A minibinder for a Ty1/copia-type reverse transcriptase domain protein

How do you cover a surface that is oily in some places and charged in others? That is the chemical problem on our target, a reverse transcriptase Ty1/copia-type domain-containing protein from Pentapetalae. The site spans helices, strands and loops, and it mixes aromatic rings and aliphatic side chains with arginines, glutamates and glutamines. A binder has to shield the nonpolar parts from water without leaving buried polar groups short of partners.

Here is the target sequence: MKDLGKLKYFLGLEIARGPEGIYVSQRKYALDIIVEAGLLNAKPCSVPTELNHKLALASALPHTNPQQYRRLIGRHIYLTFTRLELSYNVHILSQFMQNPLEEHWLAGLRVVKYLKGCPGQGIMLRSDCDMKLTAL

And here is our starting binder, 81 residues long: MTIEERIAARFLAMSPKERGTFQSEMMKEYSRLEKAGDDKGAIKTLQQDMKIILKIKDSISPEEQKLWGEKVEAEAERENQ

Modelled complex:
């Protein structure tokens, strides 16, 4: 297999060949999300959090900028290609894109704080898994 | 098989370079709808794309997901030096 050491970014995808397979990550894309959310200086979270549906009724207020919410969640959706651990949280948040509540917006920002702790995390595609799928 | 299942299976058969192109094309479609002000189309596209990604996730073993968790922990420990 040819060395692909000059693989370019395609809208935030970084691809590199390693000894165990091919590494795929979206570090630049994750950093762009963090910058866009205004959270470069915020404290990171170590775990993506569950929605807190037991907050006071004031937290059930509509978010004043639904388009802002949609853009944030849309960016998170395409990040889950390499951040599979986020899939269920992002899926839940995607259900509120028409009429988000403030608590949904805050939950989206908590996912961003989680990204701050591990912006370079991605996936490794092992060569033997690819060969097994091809043989089928 | 649903259309989402067929697309996910095709994605999993792709090379990493082909996967990057596929993701880029999904993002271009969303961006086009958003710029056109088609909020309903943009939401529908995002929700359909999320279904495809969930099917991809269901096809990746828990061992592969655990491996990424270990890399996250190792990187966090290096940053705390």
């Amino acid at each position: 297999m040819k060395d692909l050491g000059k693989l370019k970014y395609f809208l935030g995808l970084e691809i590199a060949r390693g000894p165990e397979g091919i590494y795929v990550s979206q570090r630049k894309y994750a950093l762009d999300i963090i910058v866009e959310a205004g959270l470069l200086n915020a404290k990171p979270c170590s775990v993506p959090t569950e929605l807190n549906h037991k907050l006071a009724l004031a937290s059930a207020l509509p978010h004043t900028n639904p388009q802002q919410y949609r853009r944030l969640i849309g960016r998170h959706i395409y990040l889950t290609f390499t951040r599979l651990e986020l899939s269920y949280n992002v899926h839940i948040l995607s259900q509120f894109m028409q009429n988000p509540l403030e608590e949904h917006w805050l939950a989206g920002l908590r996912v961003v704080k989680y990204l701050k702790g591990c912006p370079g995390q991605g996936i490794m595609l092992r060569s033997d898994c690819d060969m097994k799928l091809t043989a089928l | 098989m649903t259309i989402e299942e067929r697309i996910a299976a095709r994605f999993l058969a792709m090379s990493p370079k082909e996967r990057g192109t596929f993701q880029s094309e999904m993002m271009k479609e969303y961006s086009r709808l958003e710029k056109a002000g088609d909020d309903k189309g943009a939401i529908k596209t995002l929700q359909q794309d999320m279904k495809i990604i969930l099917k991809i996730k269901d096809s990746i073993s828990p061992e592969e997901q655990k491996l990424w968790g270990e890399k996250v922990e190792a990187e966090a420990e290096r940053e705390n030096q």

Everything that follows, structures and binding outcomes alike, is predicted by computer rather than measured.

At the outset, the binder's second and third helices lie against a helical face of the target that includes I77, Y78 and F81. Binder P16 and W68 reach the target's strands. We compare each mutant with the parent sequence, meaning the best design so far.

1. We begin with L54F, in the binder's third helix, where the leucine rests against target S87 and H91. It seems from the prediction that the L54F mutant binds less strongly than the parent sequence. The model cannot place it on the target with confidence, so we have no new contacts to read. Phenylalanine is still hydrophobic, but its broad, rigid ring may not fit where a leucine does. We keep L54.

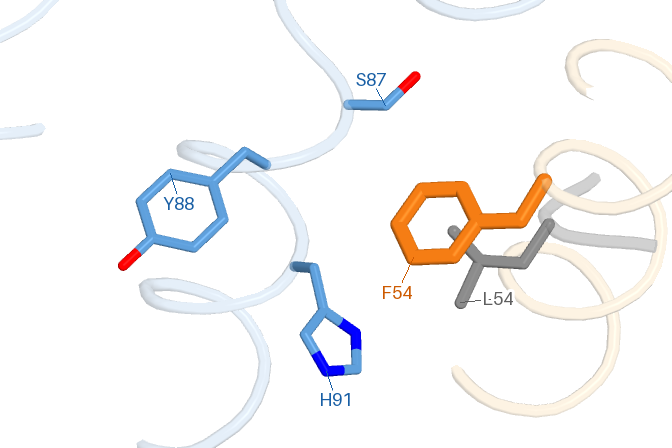
Binder mutation L54F beside target S87, Y88 and H91, with the old side chain gray, the new one orange and target residues blue, as in all the close-ups. Only one of the repeated predictions is pictured each time, with dashes for its possible hydrogen bonds; only those that persist from model to model count as bonds in the text.

2. Next is E64W, in the loop after the third helix, where the glutamate only grazes target C129. Once E64W is introduced, the binder is predicted to be neither tighter nor weaker. The tryptophan lies against target M124, and the pose shifts. Binder Y30 and E34 pick up target R70 and Q67, respectively, while binder P16 leaves target I22, R19 leaves target L125, and Q23 loses its hydrogen bond to the target's Y78 backbone. Gains and losses appear to cancel, and the parent sequence stands.

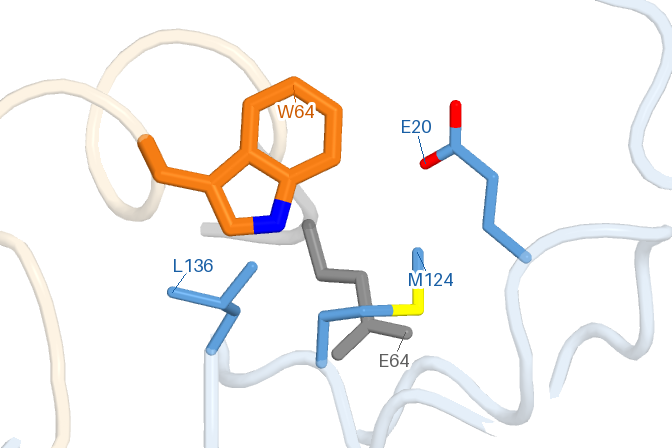
E64W with target E20, M124 and L136, the old binder laid onto the new pose.

3. Now take Q47Y and I60Y together. Q47, in the third helix, brushes target S94 and M97, and I60, in the following loop, sits against target L84. Once both mutations are made, the modelled interaction is undermined, and no reliable pose emerges. Either tyrosine might be too bulky for its surroundings, but we cannot tell which is responsible. Neither is kept.

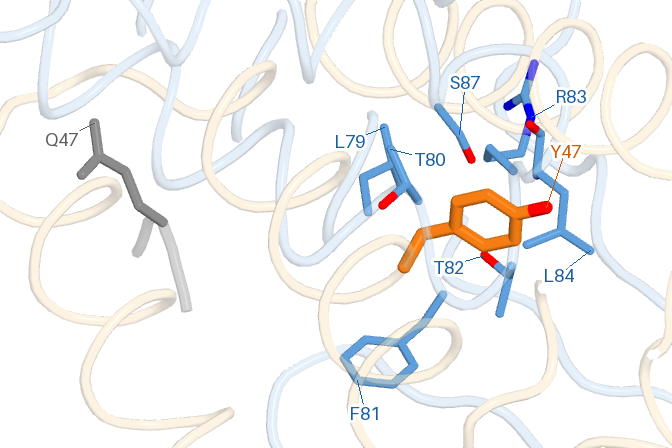
Q47Y, with the mutant laid onto the earlier design's pose and target T80, F81, R83 and L84 among the residues drawn.

4. E34I changes a glutamate in the second helix that lies against target R71. The E34I mutant seems, in the model, to bind less strongly than the parent sequence, and its placement is uncertain. An acidic side chain is a natural neighbor for arginine, even without a salt bridge. Isoleucine removes that charge and branches close to the helix backbone, and either could be the cost. E34 stays.

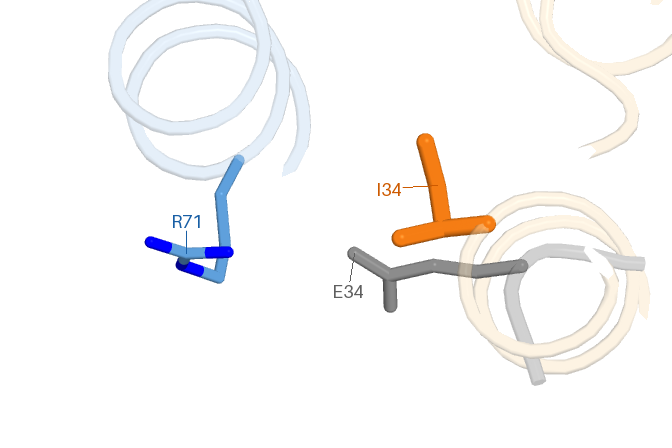
E34I beside target R71.

5. I53V removes a single carbon from a third-helix residue that touches target I77, T80 and F81. Once I53V is introduced, we have a tighter predicted binder. The valine holds on to T80 and F81 and lets go of I77, and some distance away, binder E64 forms a salt bridge with target R126. Perhaps the isoleucine is a little too large, and trimming it lets the binder settle. This mutant becomes the parent sequence.

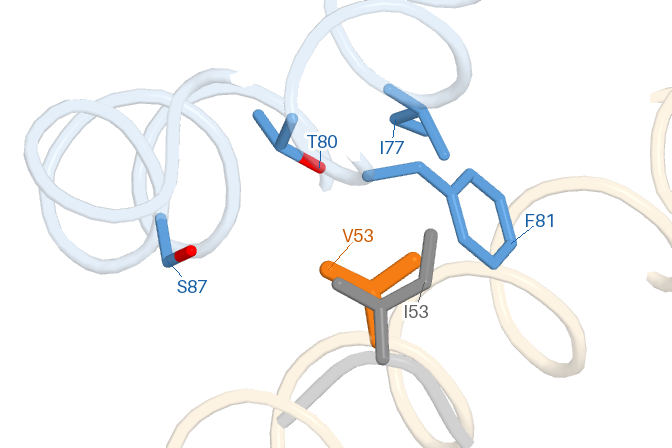
I53V among target I77, T80, F81 and S87.

6. M50E lies about a turn back along the same helix, where methionine nestles among target I77, S87, V90 and H91. Once M50E is made, the predicted interaction is severely undermined, and the model finds no convincing way to dock the binder. The likely reason is that a carboxylate would have to shed its water to sit beside isoleucine and valine. The nearby serine and histidine apparently cannot repay that cost. We keep M50.

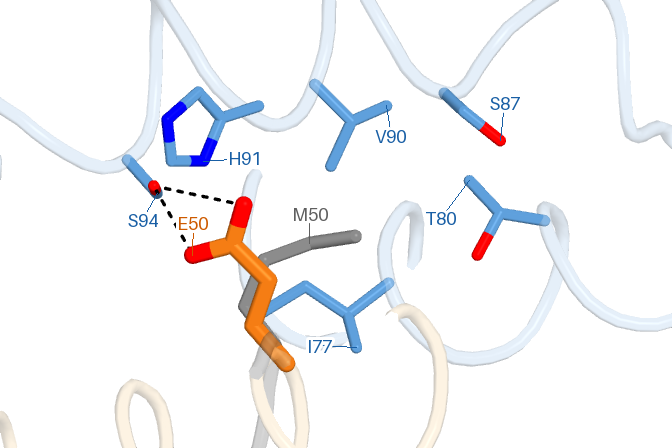
M50E among target I77, T80, S87, V90, H91 and S94.

7. With E64A we return to the loop glutamate, which now pairs with target R126. It seems that the E64A mutant has lower predicted affinity than the parent sequence. The alanine makes no lasting contact, and the pose moves: binder M26 gains target Y78, but R19 loses target L125, and both M50 and L54 lose target S87. The salt bridge may help hold this pose. Tryptophan was tolerated here before that bridge existed, and it supplied a contact of its own, which alanine does not. E64 remains.

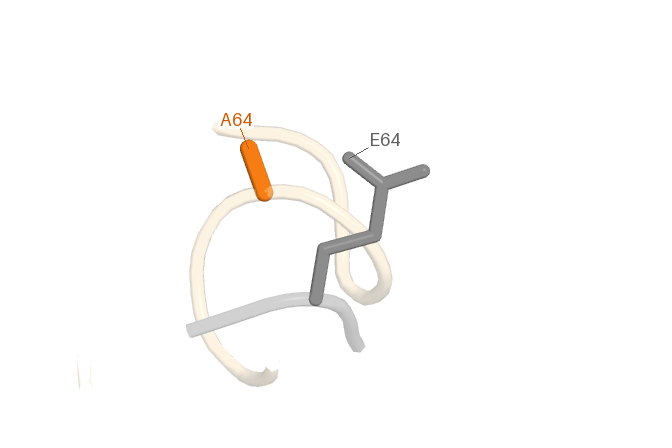
E64A, with the old binder laid onto the new pose and no target residue near enough to draw.

8. L46F alters a third-helix leucine that fits against target G74, I77, Y78 and M97. Once L46F is introduced, the binder is expected to be much weaker, and it has no dependable pose. Glycine has no side chain, so G74 plausibly leaves a shallow hollow on the target helix, walled by its larger neighbors. Leucine seems to fill that hollow, and a phenyl ring may overfill it. The leucine stays.

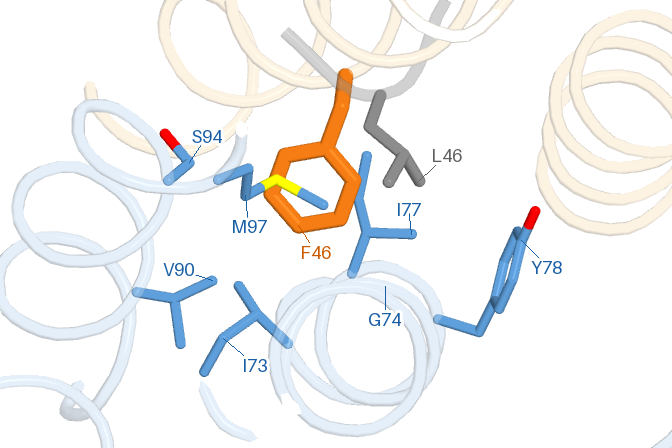
L46F with target G74, I77, Y78 and M97 among the surrounding residues.

9. V53W puts tryptophan where the valine meets target T80 and F81. Once V53W is made, the computed interaction is badly undermined, with no trustworthy bound arrangement. Look at the series: valine does better than isoleucine, and tryptophan does far worse than valine. That suggests a tight space, in which a large side chain props the helices apart. We retain V53.

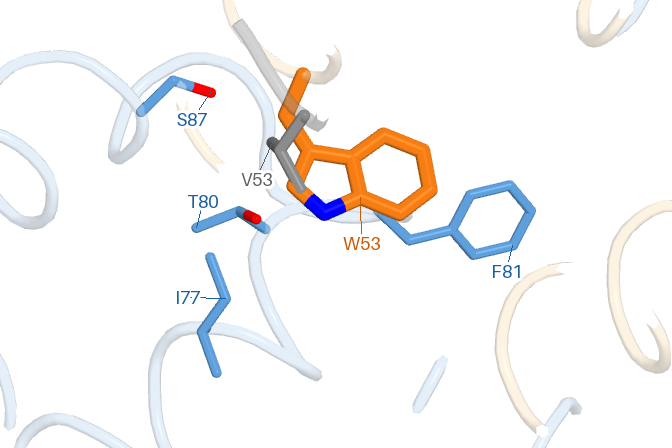
V53W among target I77, T80, F81 and S87.

10. F11Y and V72F come as a pair. F11, in the first helix, leans on target F81, while V72, in the fourth, touches target Y23 and G120. It seems from the prediction that this double mutant binds more strongly than the parent sequence. Y11 still meets F81, and F72 meets Y23 but no longer G120. Tyrosine preserves an aromatic pairing while adding a hydroxyl, and phenylalanine offers Y23 a broader face. Either could explain the gain, and both go forward.

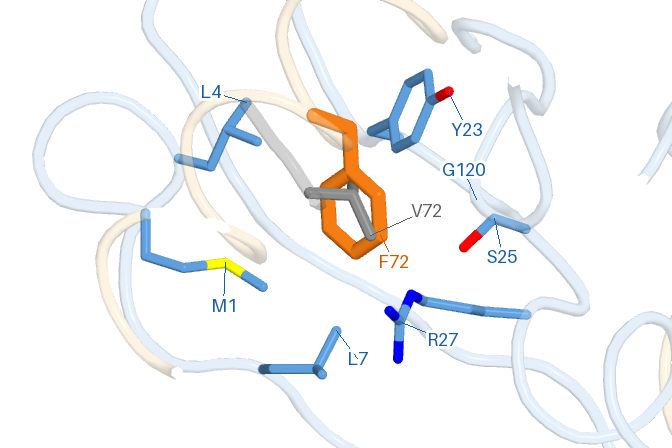
V72F with target Y23, S25, R27 and G120 among the residues drawn.

11. Y11R and Q23R change residues in the first and second helices that both rest on target F81. Once the two arginines are introduced, the modelled binder becomes far weaker, and its position on the target is unresolved. Arginine can stack on an aromatic ring, but two long, positive side chains around the same phenylalanine may crowd and repel each other. We cannot divide the blame, and we keep Y11 and Q23.

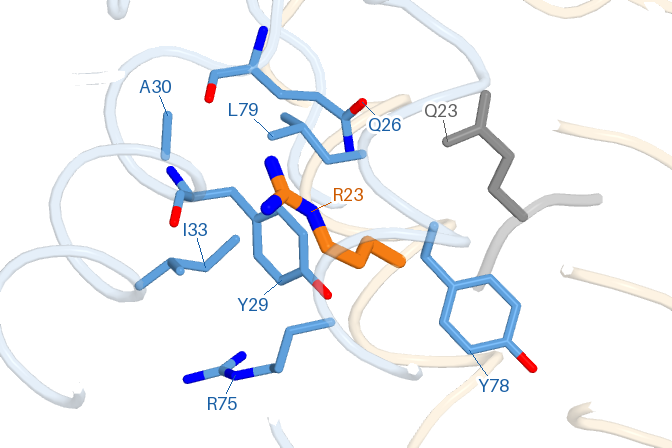
Q23R, with the mutant laid onto the earlier design's pose and target Y29, R75 and Y78 among the residues drawn.

12. K57I and I60W sit at the end of the third helix and in the loop beyond. K57 lies against target L84, which I60 by now hardly reaches. Once these mutations are made, the predicted interaction is greatly undermined, and no credible pose remains. More hydrophobic surface beside a leucine sounds reasonable, but it must also fit. This is the second losing pair with a large ring at position 60, although neither pair isolates it. The parent sequence is unchanged.

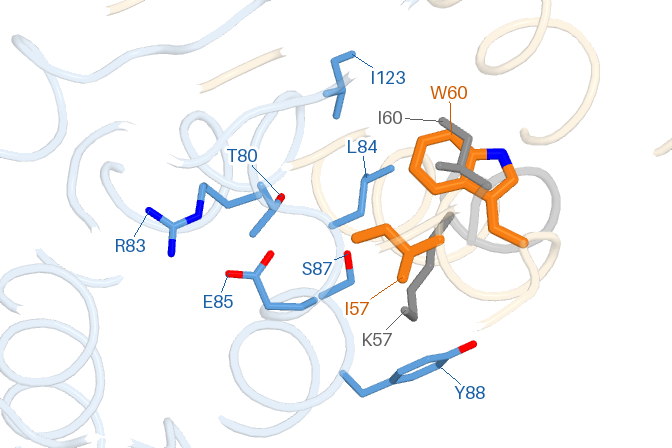
K57I and I60W near target R83, L84, E85 and Y88, with the mutant laid onto the earlier design's pose.

13. M27Q replaces a second-helix methionine that touches target Y29 and Y78. The M27Q mutant seems, by prediction, to bind more strongly than the parent sequence. Glutamine keeps Y78, gives up Y29 and shows no new hydrogen bond, so the contacts do not explain the gain. An amide may simply be more comfortable here if the spot is partly exposed to water. We carry Q27 forward.

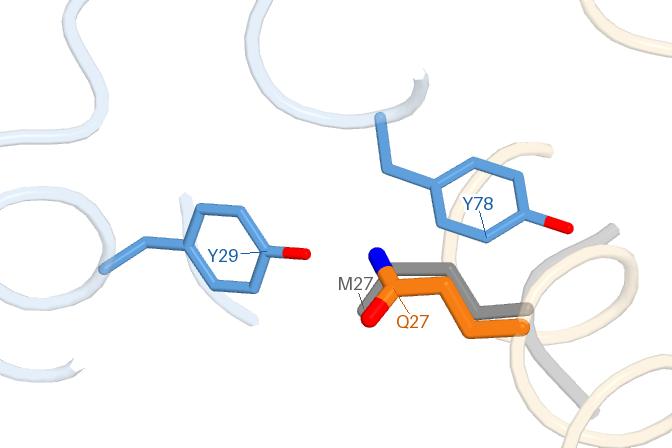
M27Q beside target Y29 and Y78.

14. P16L is at the start of the second helix, where proline sits on the target's strand residues I15, V24 and L125. Once P16L is introduced, the binder is predicted to be weaker. Leucine keeps I15 and V24, but the pose shifts, and both it and binder R19 lose target L125, while binder K57 gains target S87. Proline's compact ring probably suits both the first turn of a helix and this nonpolar patch. P16 stays.

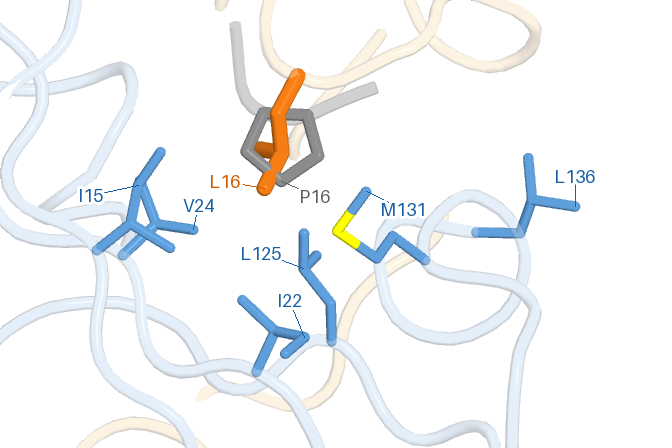
P16L with target I15, I22, V24, L125, M131 and L136.

15. L46E revisits the leucine set among target G74, I77, Y78 and M97. Once L46E is made, the modelled interaction is sharply undermined, and the binder cannot be placed with any assurance. Glutamate is close to leucine in size, so the likely trouble is a charge in nonpolar surroundings. Together with L46F, this suggests that the hollow selects for both shape and hydrophobicity. We keep L46.

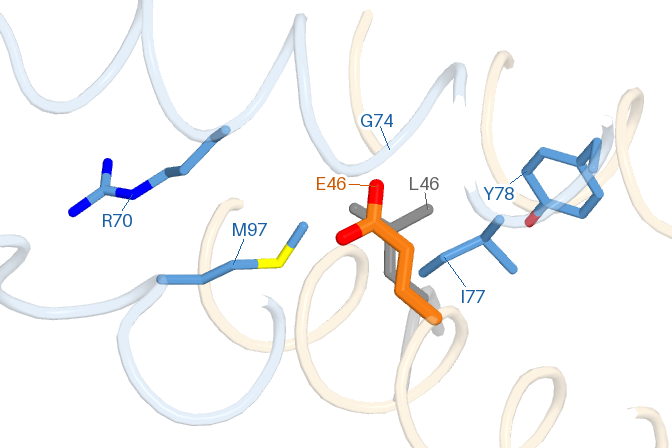
L46E among target R70, G74, I77, Y78 and M97.

16. T45K changes a third-helix threonine that has no consistent contact with the target. It seems that the T45K mutant has higher predicted affinity than the parent sequence. The lysine only just reaches target Y78, which is too little to explain the result. Lysine favors helices more than threonine does, so the benefit may lie within the binder itself. We adopt K45.

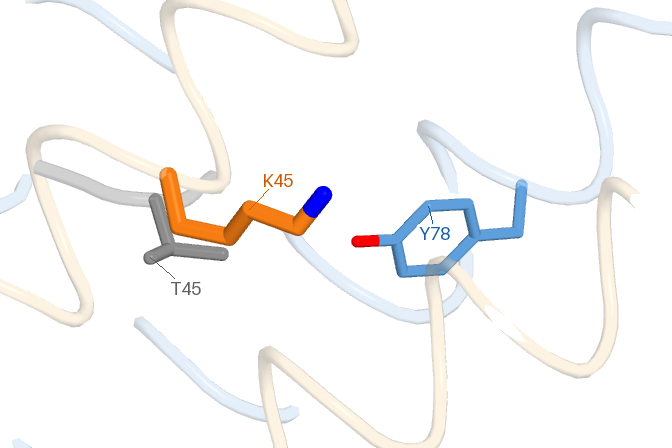
T45K beside target Y78.

The best design overall carries F11Y, M27Q, T45K, I53V and V72F. Its predicted binding is far better than that of the starting design, and the model is confident about its interface.

Here is its sequence: MTIEERIAARYLAMSPKERGTFQSEMQKEYSRLEKAGDDKGAIKKLQQDMKIVLKIKDSISPEEQKLWGEKFEAEAERENQ

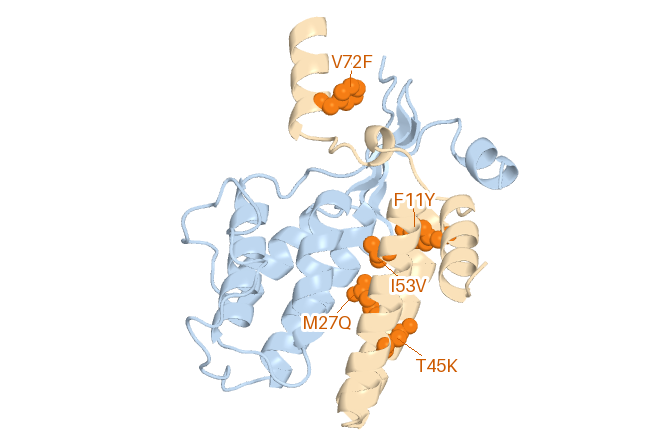
The whole final complex, with the target pale blue, the binder pale orange and the side chains that differ from the start shown as orange spheres.

So what does this target want? The predictions favor a third helix with closely fitted nonpolar side chains: leucine at 46 over target G74, methionine at 50 against target I77 and V90, a small valine at 53 beside target T80 and F81, and leucine at 54 by target S87 and H91. Around target F81 they favor an aromatic residue at binder position 11, supported by Q23 and M26. Target Y78 takes a glutamine at 27 and a hydrogen bond from binder D49.

Farther out, the favored design anchors a compact P16 on the target's strands and pairs D39 with target R70. Binder W68 covers target Y23, I123 and M124 and makes a backbone hydrogen bond to target G122. D39, D49 and W68 are never mutated, so their importance is inferred from contacts alone. The predictions also prefer glutamate to isoleucine at 34, glutamate to alanine at 64, and lysine to threonine at 45, although none of these holds a steady contact in the final complex.

What the predictions disfavor is a negative charge at 46 or 50, a large ring at 46, 53 or 54, and arginines at 11 and 23 together. Bulky aromatics at 60 deserve caution too. At the center of this site, fit appears to matter more than added hydrophobic bulk.